Side-chain swaps in a minibinder against a Sphingomonas STAS domain-containing protein

Target, a STAS domain-containing protein from an unclassified Sphingomonas (possibly one domain of it): MNRNRFGVINLSPLSPDLGTDGGYMATEIRTAEAVTIQSVADLHAELSDGLAAGADIVIDASPIRAADLSFVQLVTAARIEAERRGTALTLAQPANAVLTALLDRAGFTAQPDPASAHFWFHGECPR

Starting binder: MSLKEIYVKVLIDIVKNFLEKQKVKDIDEDFRKEMLEQLKNSIKYVEEYEELLEEVEEYIKILEQ

This is the structural model for those sequences.
Amino acid sequence: MNRNRFGVINLSPLSPDLGTDGGYMATEIRTAEAVTIQSVADLHAELSDGLAAGADIVIDASPIRAADLSFVQLVTAARIEAERRGTALTLAQPANAVLTALLDRAGFTAQPDPASAHFWFHGECPR
Amino acid sequence: MSLKEIYVKVLIDIVKNFLEKQKVKDIDEDFRKEMLEQLKNSIKYVEEYEELLEEVEEYIKILEQ
Repeated sequence: MNRNRFGVINLSPLSPDLGTDGGYMATEIRTAEAVTIQSVADLHAELSDGLAAGADIVIDASPIRAADLSFVQLVTAARIEAERRGTALTLAQPANAVLTALLDRAGFTAQPDPASAHFWFHGECPR
Repeated sequence: MSLKEIYVKVLIDIVKNFLEKQKVKDIDEDFRKEMLEQLKNSIKYVEEYEELLEEVEEYIKILEQ
């Protein structure tokens, strides 16, 4: 049991510890099959709107079959902004093979911090 | 700071990491070209942000050499 609710204040996960549906709301965003420099604007707008609304966001990136750095840039930027706002940003599924290869090239798999490893790979780091 | 600014700063960090690795490993030319394309595309997002625009233009010059 984490003891950070009613004792010594500890930095906890961003989500509050509420046991009811009324205390947990999330916007789900399903990506296109291609998220590249030519197509990233749509996902950018969806993430920007969700962040501005103060929503917790769940990204379903399982449809992705083609991606470039635009996707990694955008999602990483959204993670930074969500952290600043105190909202949750998560992936519905661990990164698929296409995304894992991209993340590896971009330097995200070489000794990632635990939070990044959980975000991208749900604890099943490819190395 | 806007989401677009953070988006471009993340790209700069990726480019910095690539340049550091380039000192030790063979050049990934396809990745260099991709980063260059992303930097050139970023100009429209940072036209108002003089310091960030200068940084983008600096890394474009570096990658074109």

All structures and outcomes were computed, not measured, with each effect judged by comparing predicted interfaces.

(1) E34D, in the binder's second helix, ranked about level with the template (the best design so far, here the starting binder). Glu34 had rested against target Asp68 and Leu69, hydrogen bonding to the Leu69 backbone despite the like charge nearby. The shorter Asp34 only grazed target Arg105, suggesting that those contacts were worth little on balance. The template was unchanged.

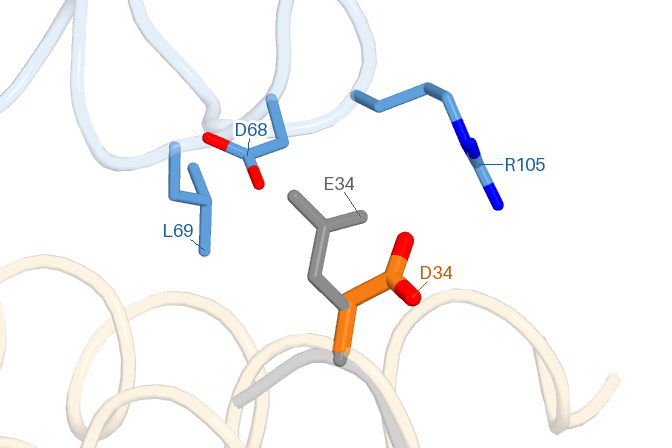
E34D with target Asp68, Leu69 and Arg105; in the close-ups, the old side chain is gray, the new one orange and the target's residues blue. In every panel, a dashed line is a polar contact in that particular model; the discussion ignores those that don't recur across predictions.

(2) With F31I, also in the second helix, computed binding went down. Phe31 had lain against target Leu69, Arg105 and Ala106, whereas Ile31 missed Arg105. Binder Asp28 lost its salt bridge to Arg105 and binder Tyr7 its backbone hydrogen bond to target Gln73, although binder Phe18 and Met35 gained contacts. These mixed changes did not identify a cause. The swap was dropped.

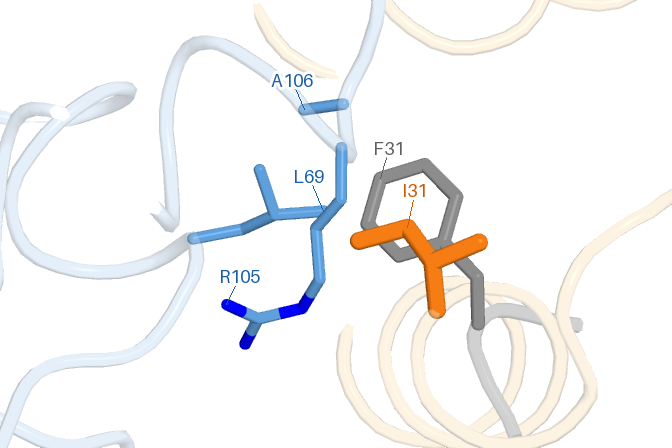
F31I with target Leu69, Arg105 and Ala106.

(3) The mutant combining Y7F and E34D was expected to be a much weaker binder and was discarded. In the first helix, Phe7 still met target Gln73 and Leu74 but lacked the hydroxyl with which Tyr7 had hydrogen bonded to target Ser70. Binder Gln38 also lost its bond to Ser70, while Asp34 kept the bond to the target Leu69 backbone. Since E34D alone had been neutral, the missing hydroxyl was the likelier cause.

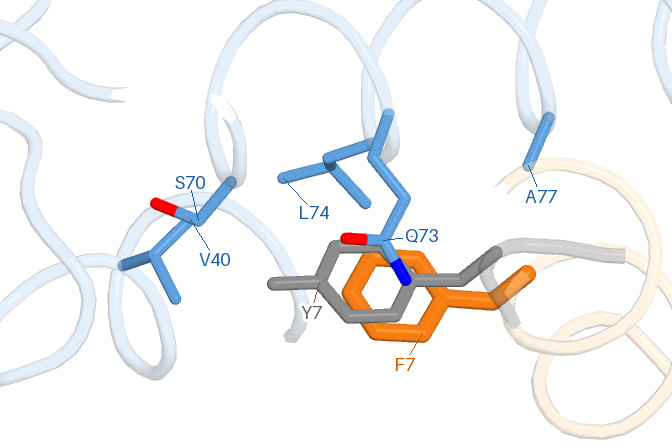
Y7F with target Val40, Ser70, Gln73, Leu74 and Ala77.

(4) Q38N, in the second helix, ranked lower and was not kept. Binder Gln38 had touched target Ile37 and Leu69 and hydrogen bonded to Asp68 and Ser70. Asn38 retained only the Ile37 contact and bonded to target Gln73 instead, while binder Tyr7 lost its own bond to Ser70. An amide one carbon shorter was probably less able to support the polar network around that serine.

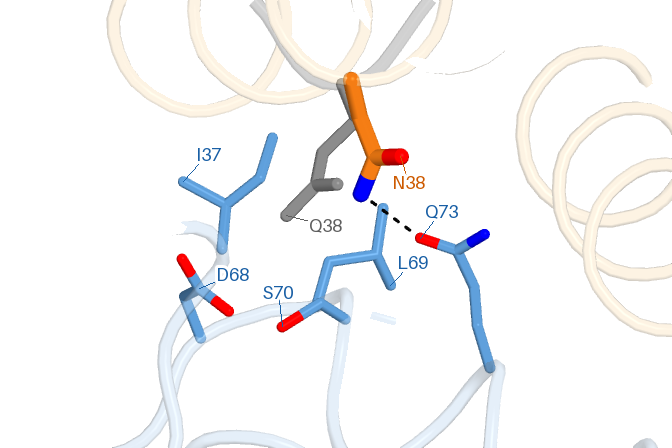
Q38N with target Ile37, Asp68, Leu69, Ser70 and Gln73.

(5) Computed binding went up with E29P, and this mutant became the template. Neither Glu29 nor Pro29 made steady contact with the target. Proline often suits the start of a helix, and here it may have stiffened the entry to the second one. Elsewhere, binder Leu3 gained target Leu47 and Leu74, and binder Phe18 gained Ala106. The Asp28 salt bridge to target Arg105 and the Ile14 contact with target Leu69 both disappeared, so neither seemed essential.

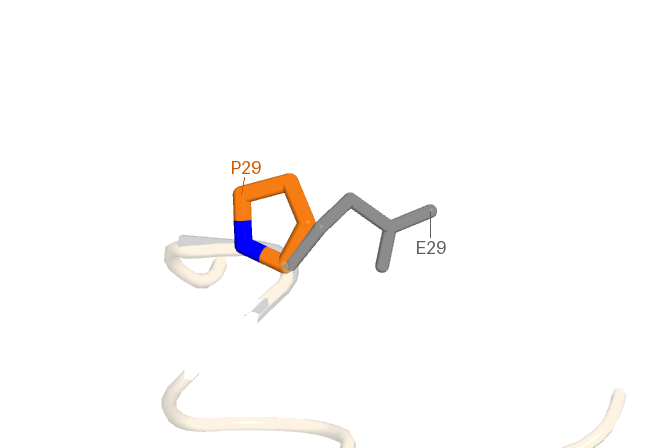
E29P, with no target residue near enough to be drawn.

(6) Y7H ranked far below the new template and was set aside. His7 stayed against target Gln73 and Leu74, hydrogen bonding to the former and to the backbone of the latter. However, it did not bond to target Ser70, and binder Gln38 no longer did either. The smaller ring apparently fell short of the serine, and its new bonds did not compensate.

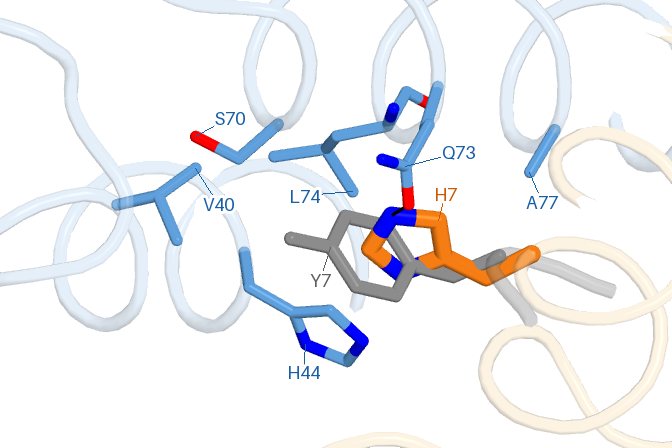
Y7H with target Val40, His44, Ser70, Gln73, Leu74 and Ala77.

(7) Pairing F31H with M35Q sent computed binding sharply down, and the template stood. Phe31 had covered target Leu69, Arg105 and Ala106, and Met35 had brushed Leu69. The mutant could not be placed reliably on the target, so its contacts were unknown. Two polar groups may have suited this partly nonpolar patch poorly, or unsettled the binder's own fold.

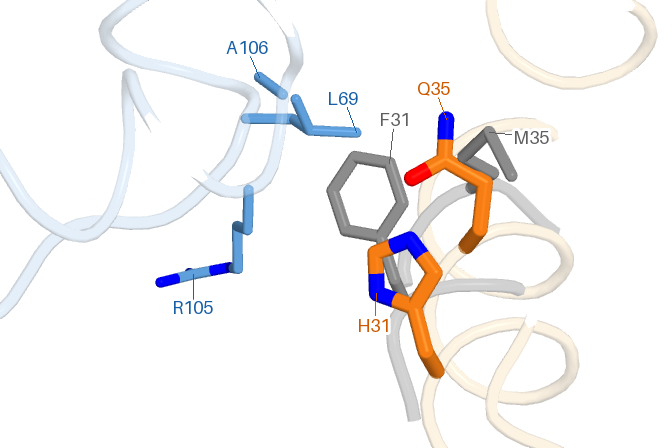
F31H and M35Q, laid onto the template's pose, with target Leu69, Arg105 and Ala106.

(8) E34R with Q38N was expected to give a far weaker binder, and neither swap was retained. In this template Glu34 had also formed a salt bridge with target Arg105. Arg34 gave up that bridge and the bond to the Leu69 backbone, and hardly met target Asp68 despite their opposite charges. Asn38 touched target Ser70 without hydrogen bonding to it. Q38N had already been unfavorable alone, but the share due to each swap was unresolved.

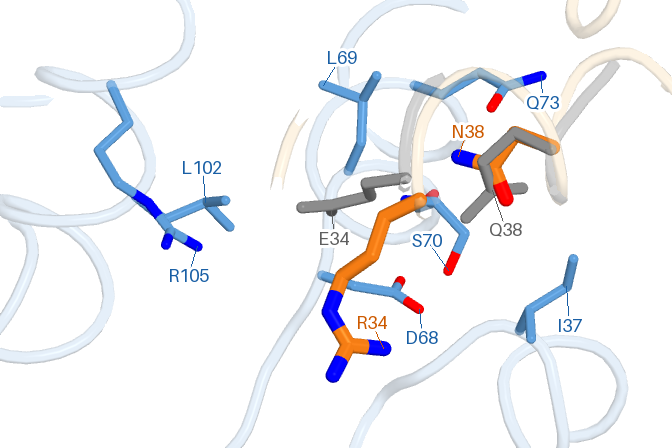
Q38N and E34R with target Ile37, Asp68, Leu69, Ser70, Gln73, Leu102 and Arg105.

(9) The mutant carrying I6V and Y7W ranked much lower and was abandoned. Val6 preserved the contacts of Ile6 with target Ala77 and Ile80. The bulky Trp7 lay against target Val40, His44 and Gln73, leaving Ser70 and Leu74, and binder Gln38 again lost its bond to Ser70. This resembled the other replacements of Tyr7, although a contribution from I6V could not be excluded.

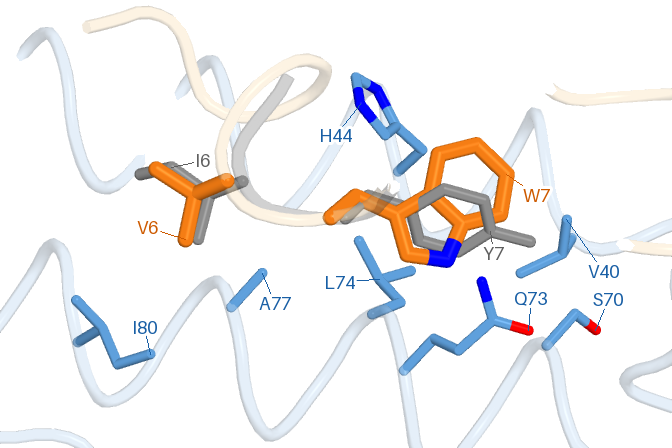
Y7W and I6V with target Val40, His44, Ser70, Gln73, Leu74, Ala77 and Ile80.

(10) I14V, in the first helix, left computed binding essentially unchanged, so the template remained. Val14 met target Phe108 as Ile14 had, and binder Leu3 lost its contact with target Leu47. The smaller aliphatic side chain appeared sufficient beside the aromatic ring.

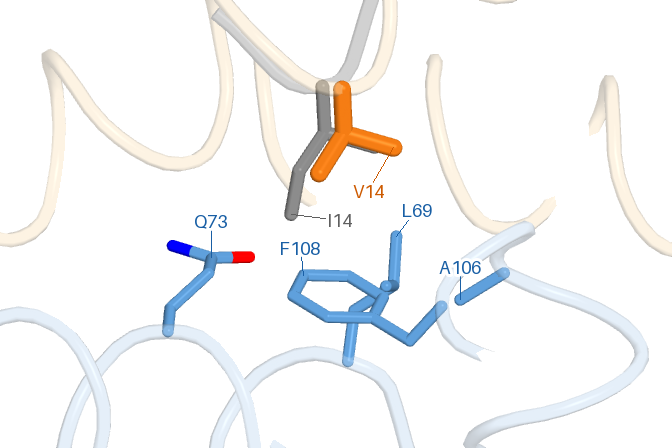
I14V with target Leu69, Gln73, Ala106 and Phe108.

(11) Together, F31V and E37R ranked on a par with the template and were not adopted. Val31 lost target Leu69 and Ala106 and only skimmed Arg105, while Arg37 leaned on target Ile37 as Glu37 had. Binder Phe18 gained target Gly107, and binder Leu3 lost Leu74. An aromatic ring at position 31 thus seemed dispensable, at least in this pairing.

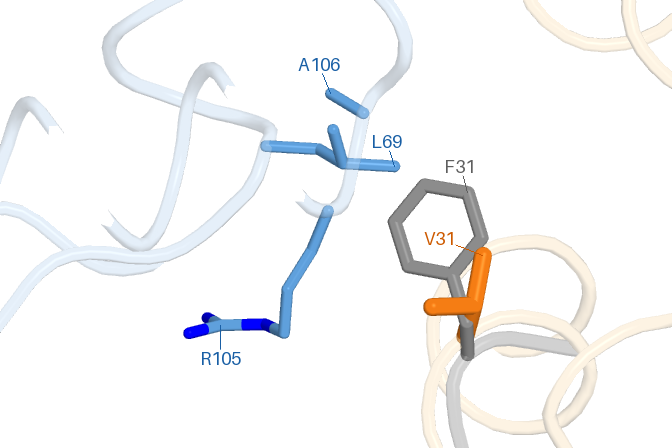
F31V with target Leu69, Arg105 and Ala106.

(12) V10I, in the first helix, was expected to bind about as well as the template, which stayed in place. Ile10 contacted the same target residues as Val10, Gln73 and Thr76, while binder Leu3 lost target Leu47 and Leu74. The extra carbon was accommodated without evident benefit.

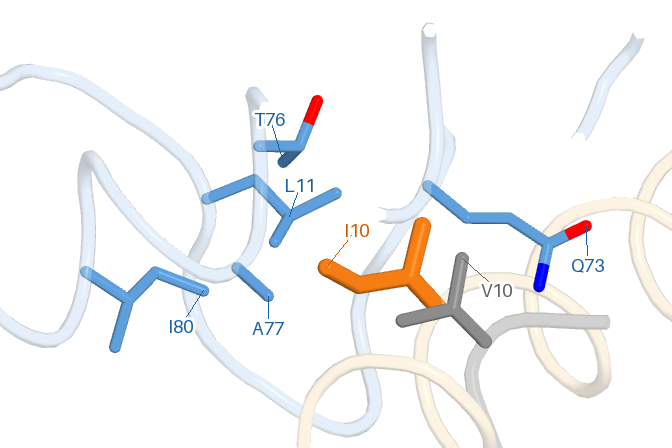
V10I with target Leu11, Gln73, Thr76, Ala77 and Ile80.

(13) Computed binding went down steeply for L3K with I14Y, and both were discarded. Near the start of the first helix, Leu3 had filled a largely nonpolar site lined by target His44, Leu47, Ser48, Leu51, Leu74, Ala77 and Ala78. Lys3 abandoned it and lay near the like charge of target Arg85. Tyr14 kept target Phe108, added Leu69, Gln73 and Ala106, and bonded to the Ala106 backbone. The binder shifted, and its Lys4 and Tyr7 lost contacts. Either the charge at position 3 or the bulk at 14 could have displaced it.

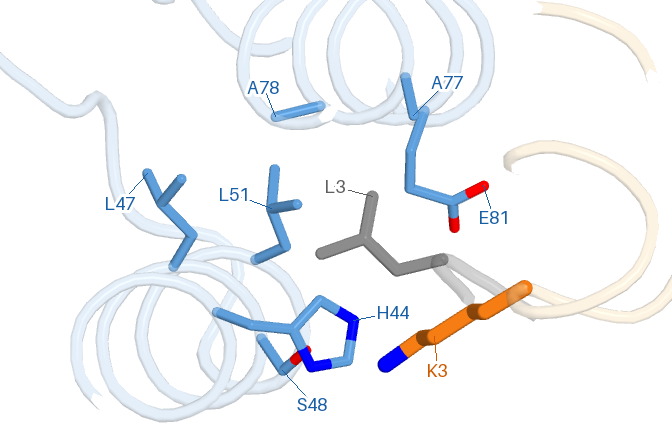
L3K with target His44, Leu47, Ser48, Leu51, Ala77, Ala78 and Glu81.

(14) The mutant with I6R and F31L was expected to be a stronger binder and became the template. Arg6 kept the contacts of Ile6 with target Ala77 and Ile80 and added a salt bridge to Glu81, despite the nearby target Arg84. Leu31 made only glancing contact with target Leu69 and Arg105, and binder Phe18 gained Gly107. Arginine's long nonpolar stem and charged tip offered a plausible explanation, but neither swap was tested alone.

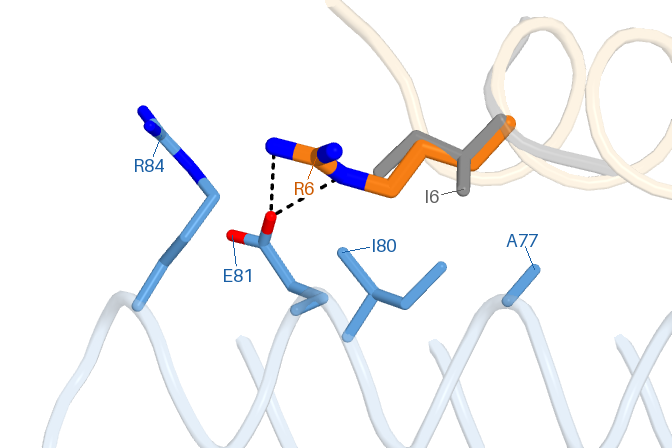
I6R with target Ala77, Ile80, Glu81 and Arg84.

(15) I14H with Q38L ranked far lower, leaving the template as it was. His14 kept target Phe108, added Leu69 and Gln73, and hydrogen bonded to Gln73 and the Ala106 backbone. Leu38 touched target Ile37, Leu69 and Ser70 but could not hydrogen bond to the serine. Binder Tyr7 lost its bonds to both Ser70 and Gln73. Disruption of this polar network may have outweighed the new contacts, and either swap could have contributed.

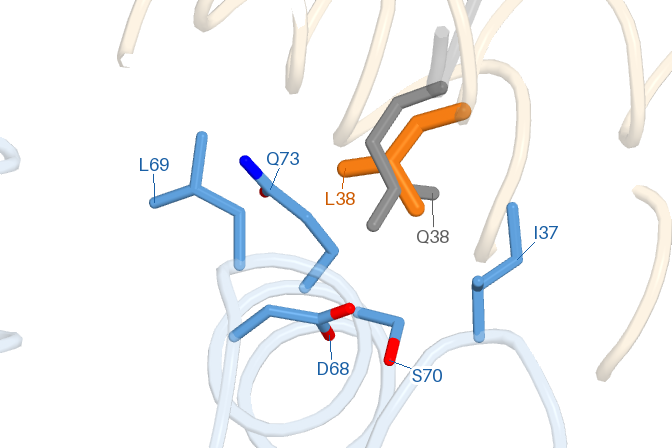
Q38L with target Ile37, Asp68, Leu69, Ser70 and Gln73.

(16) E37V with Q38H made little difference to computed binding and was not carried forward. Val37 had only slight contact with target Ile37. His38 preserved the hydrogen bond to target Ser70 and added others to Asp68 and Gln73, while binder Glu34 no longer rested on Asp68. Histidine apparently could take over the polar role of glutamine here.

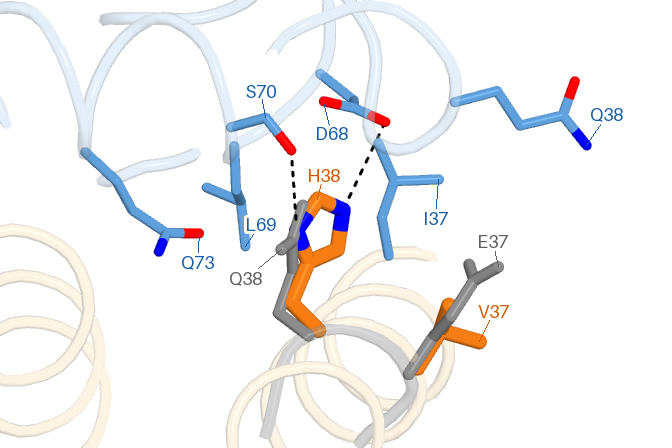
Q38H and E37V with target Ile37, Gln38, Asp68, Leu69, Ser70 and Gln73.

The best design overall was mutant 14, carrying I6R, E29P and F31L. It ranked far higher than the starting binder, and its interface was predicted with confidence.

Final binder: MSLKERYVKVLIDIVKNFLEKQKVKDIDPDLRKEMLEQLKNSIKYVEEYEELLEEVEEYIKILEQ

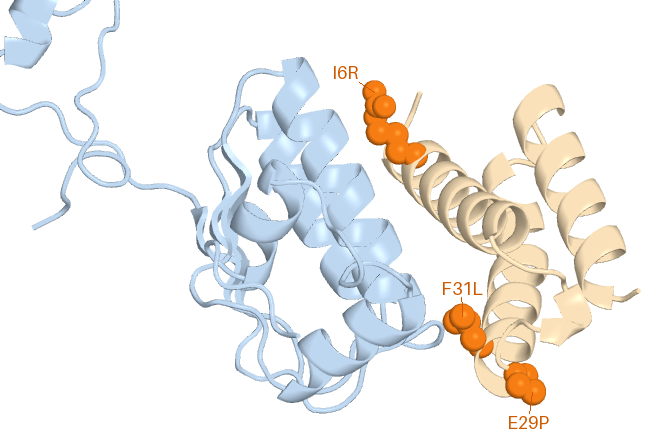
The final complex, with the target pale blue, the binder pale orange and the side chains that differ from the start as orange spheres.

The predictions favored a binder that hydrogen bonded to target Ser70 from both helices, through Tyr7 and through glutamine or histidine at position 38. Along the first helix, they favored leucine at 3 in the site around target Leu47, Leu51 and Ala77, and valine or isoleucine at 10 and 14, facing target Thr76 and Phe108 respectively. The best design also had Arg6 reaching target Glu81, Phe18 beside target Ala106 and Gly107, and Pro29 opening the second helix. Position 37 appeared permissive, 34 accepted either acidic residue, and 31 gave mixed results without requiring a ring.

The clearest things to avoid were other aromatic residues at 7 and asparagine at 38. Lysine at 3, tyrosine or histidine at 14, histidine at 31, arginine at 34, glutamine at 35 and leucine at 38 were also suspect, although each appeared only in a double mutant.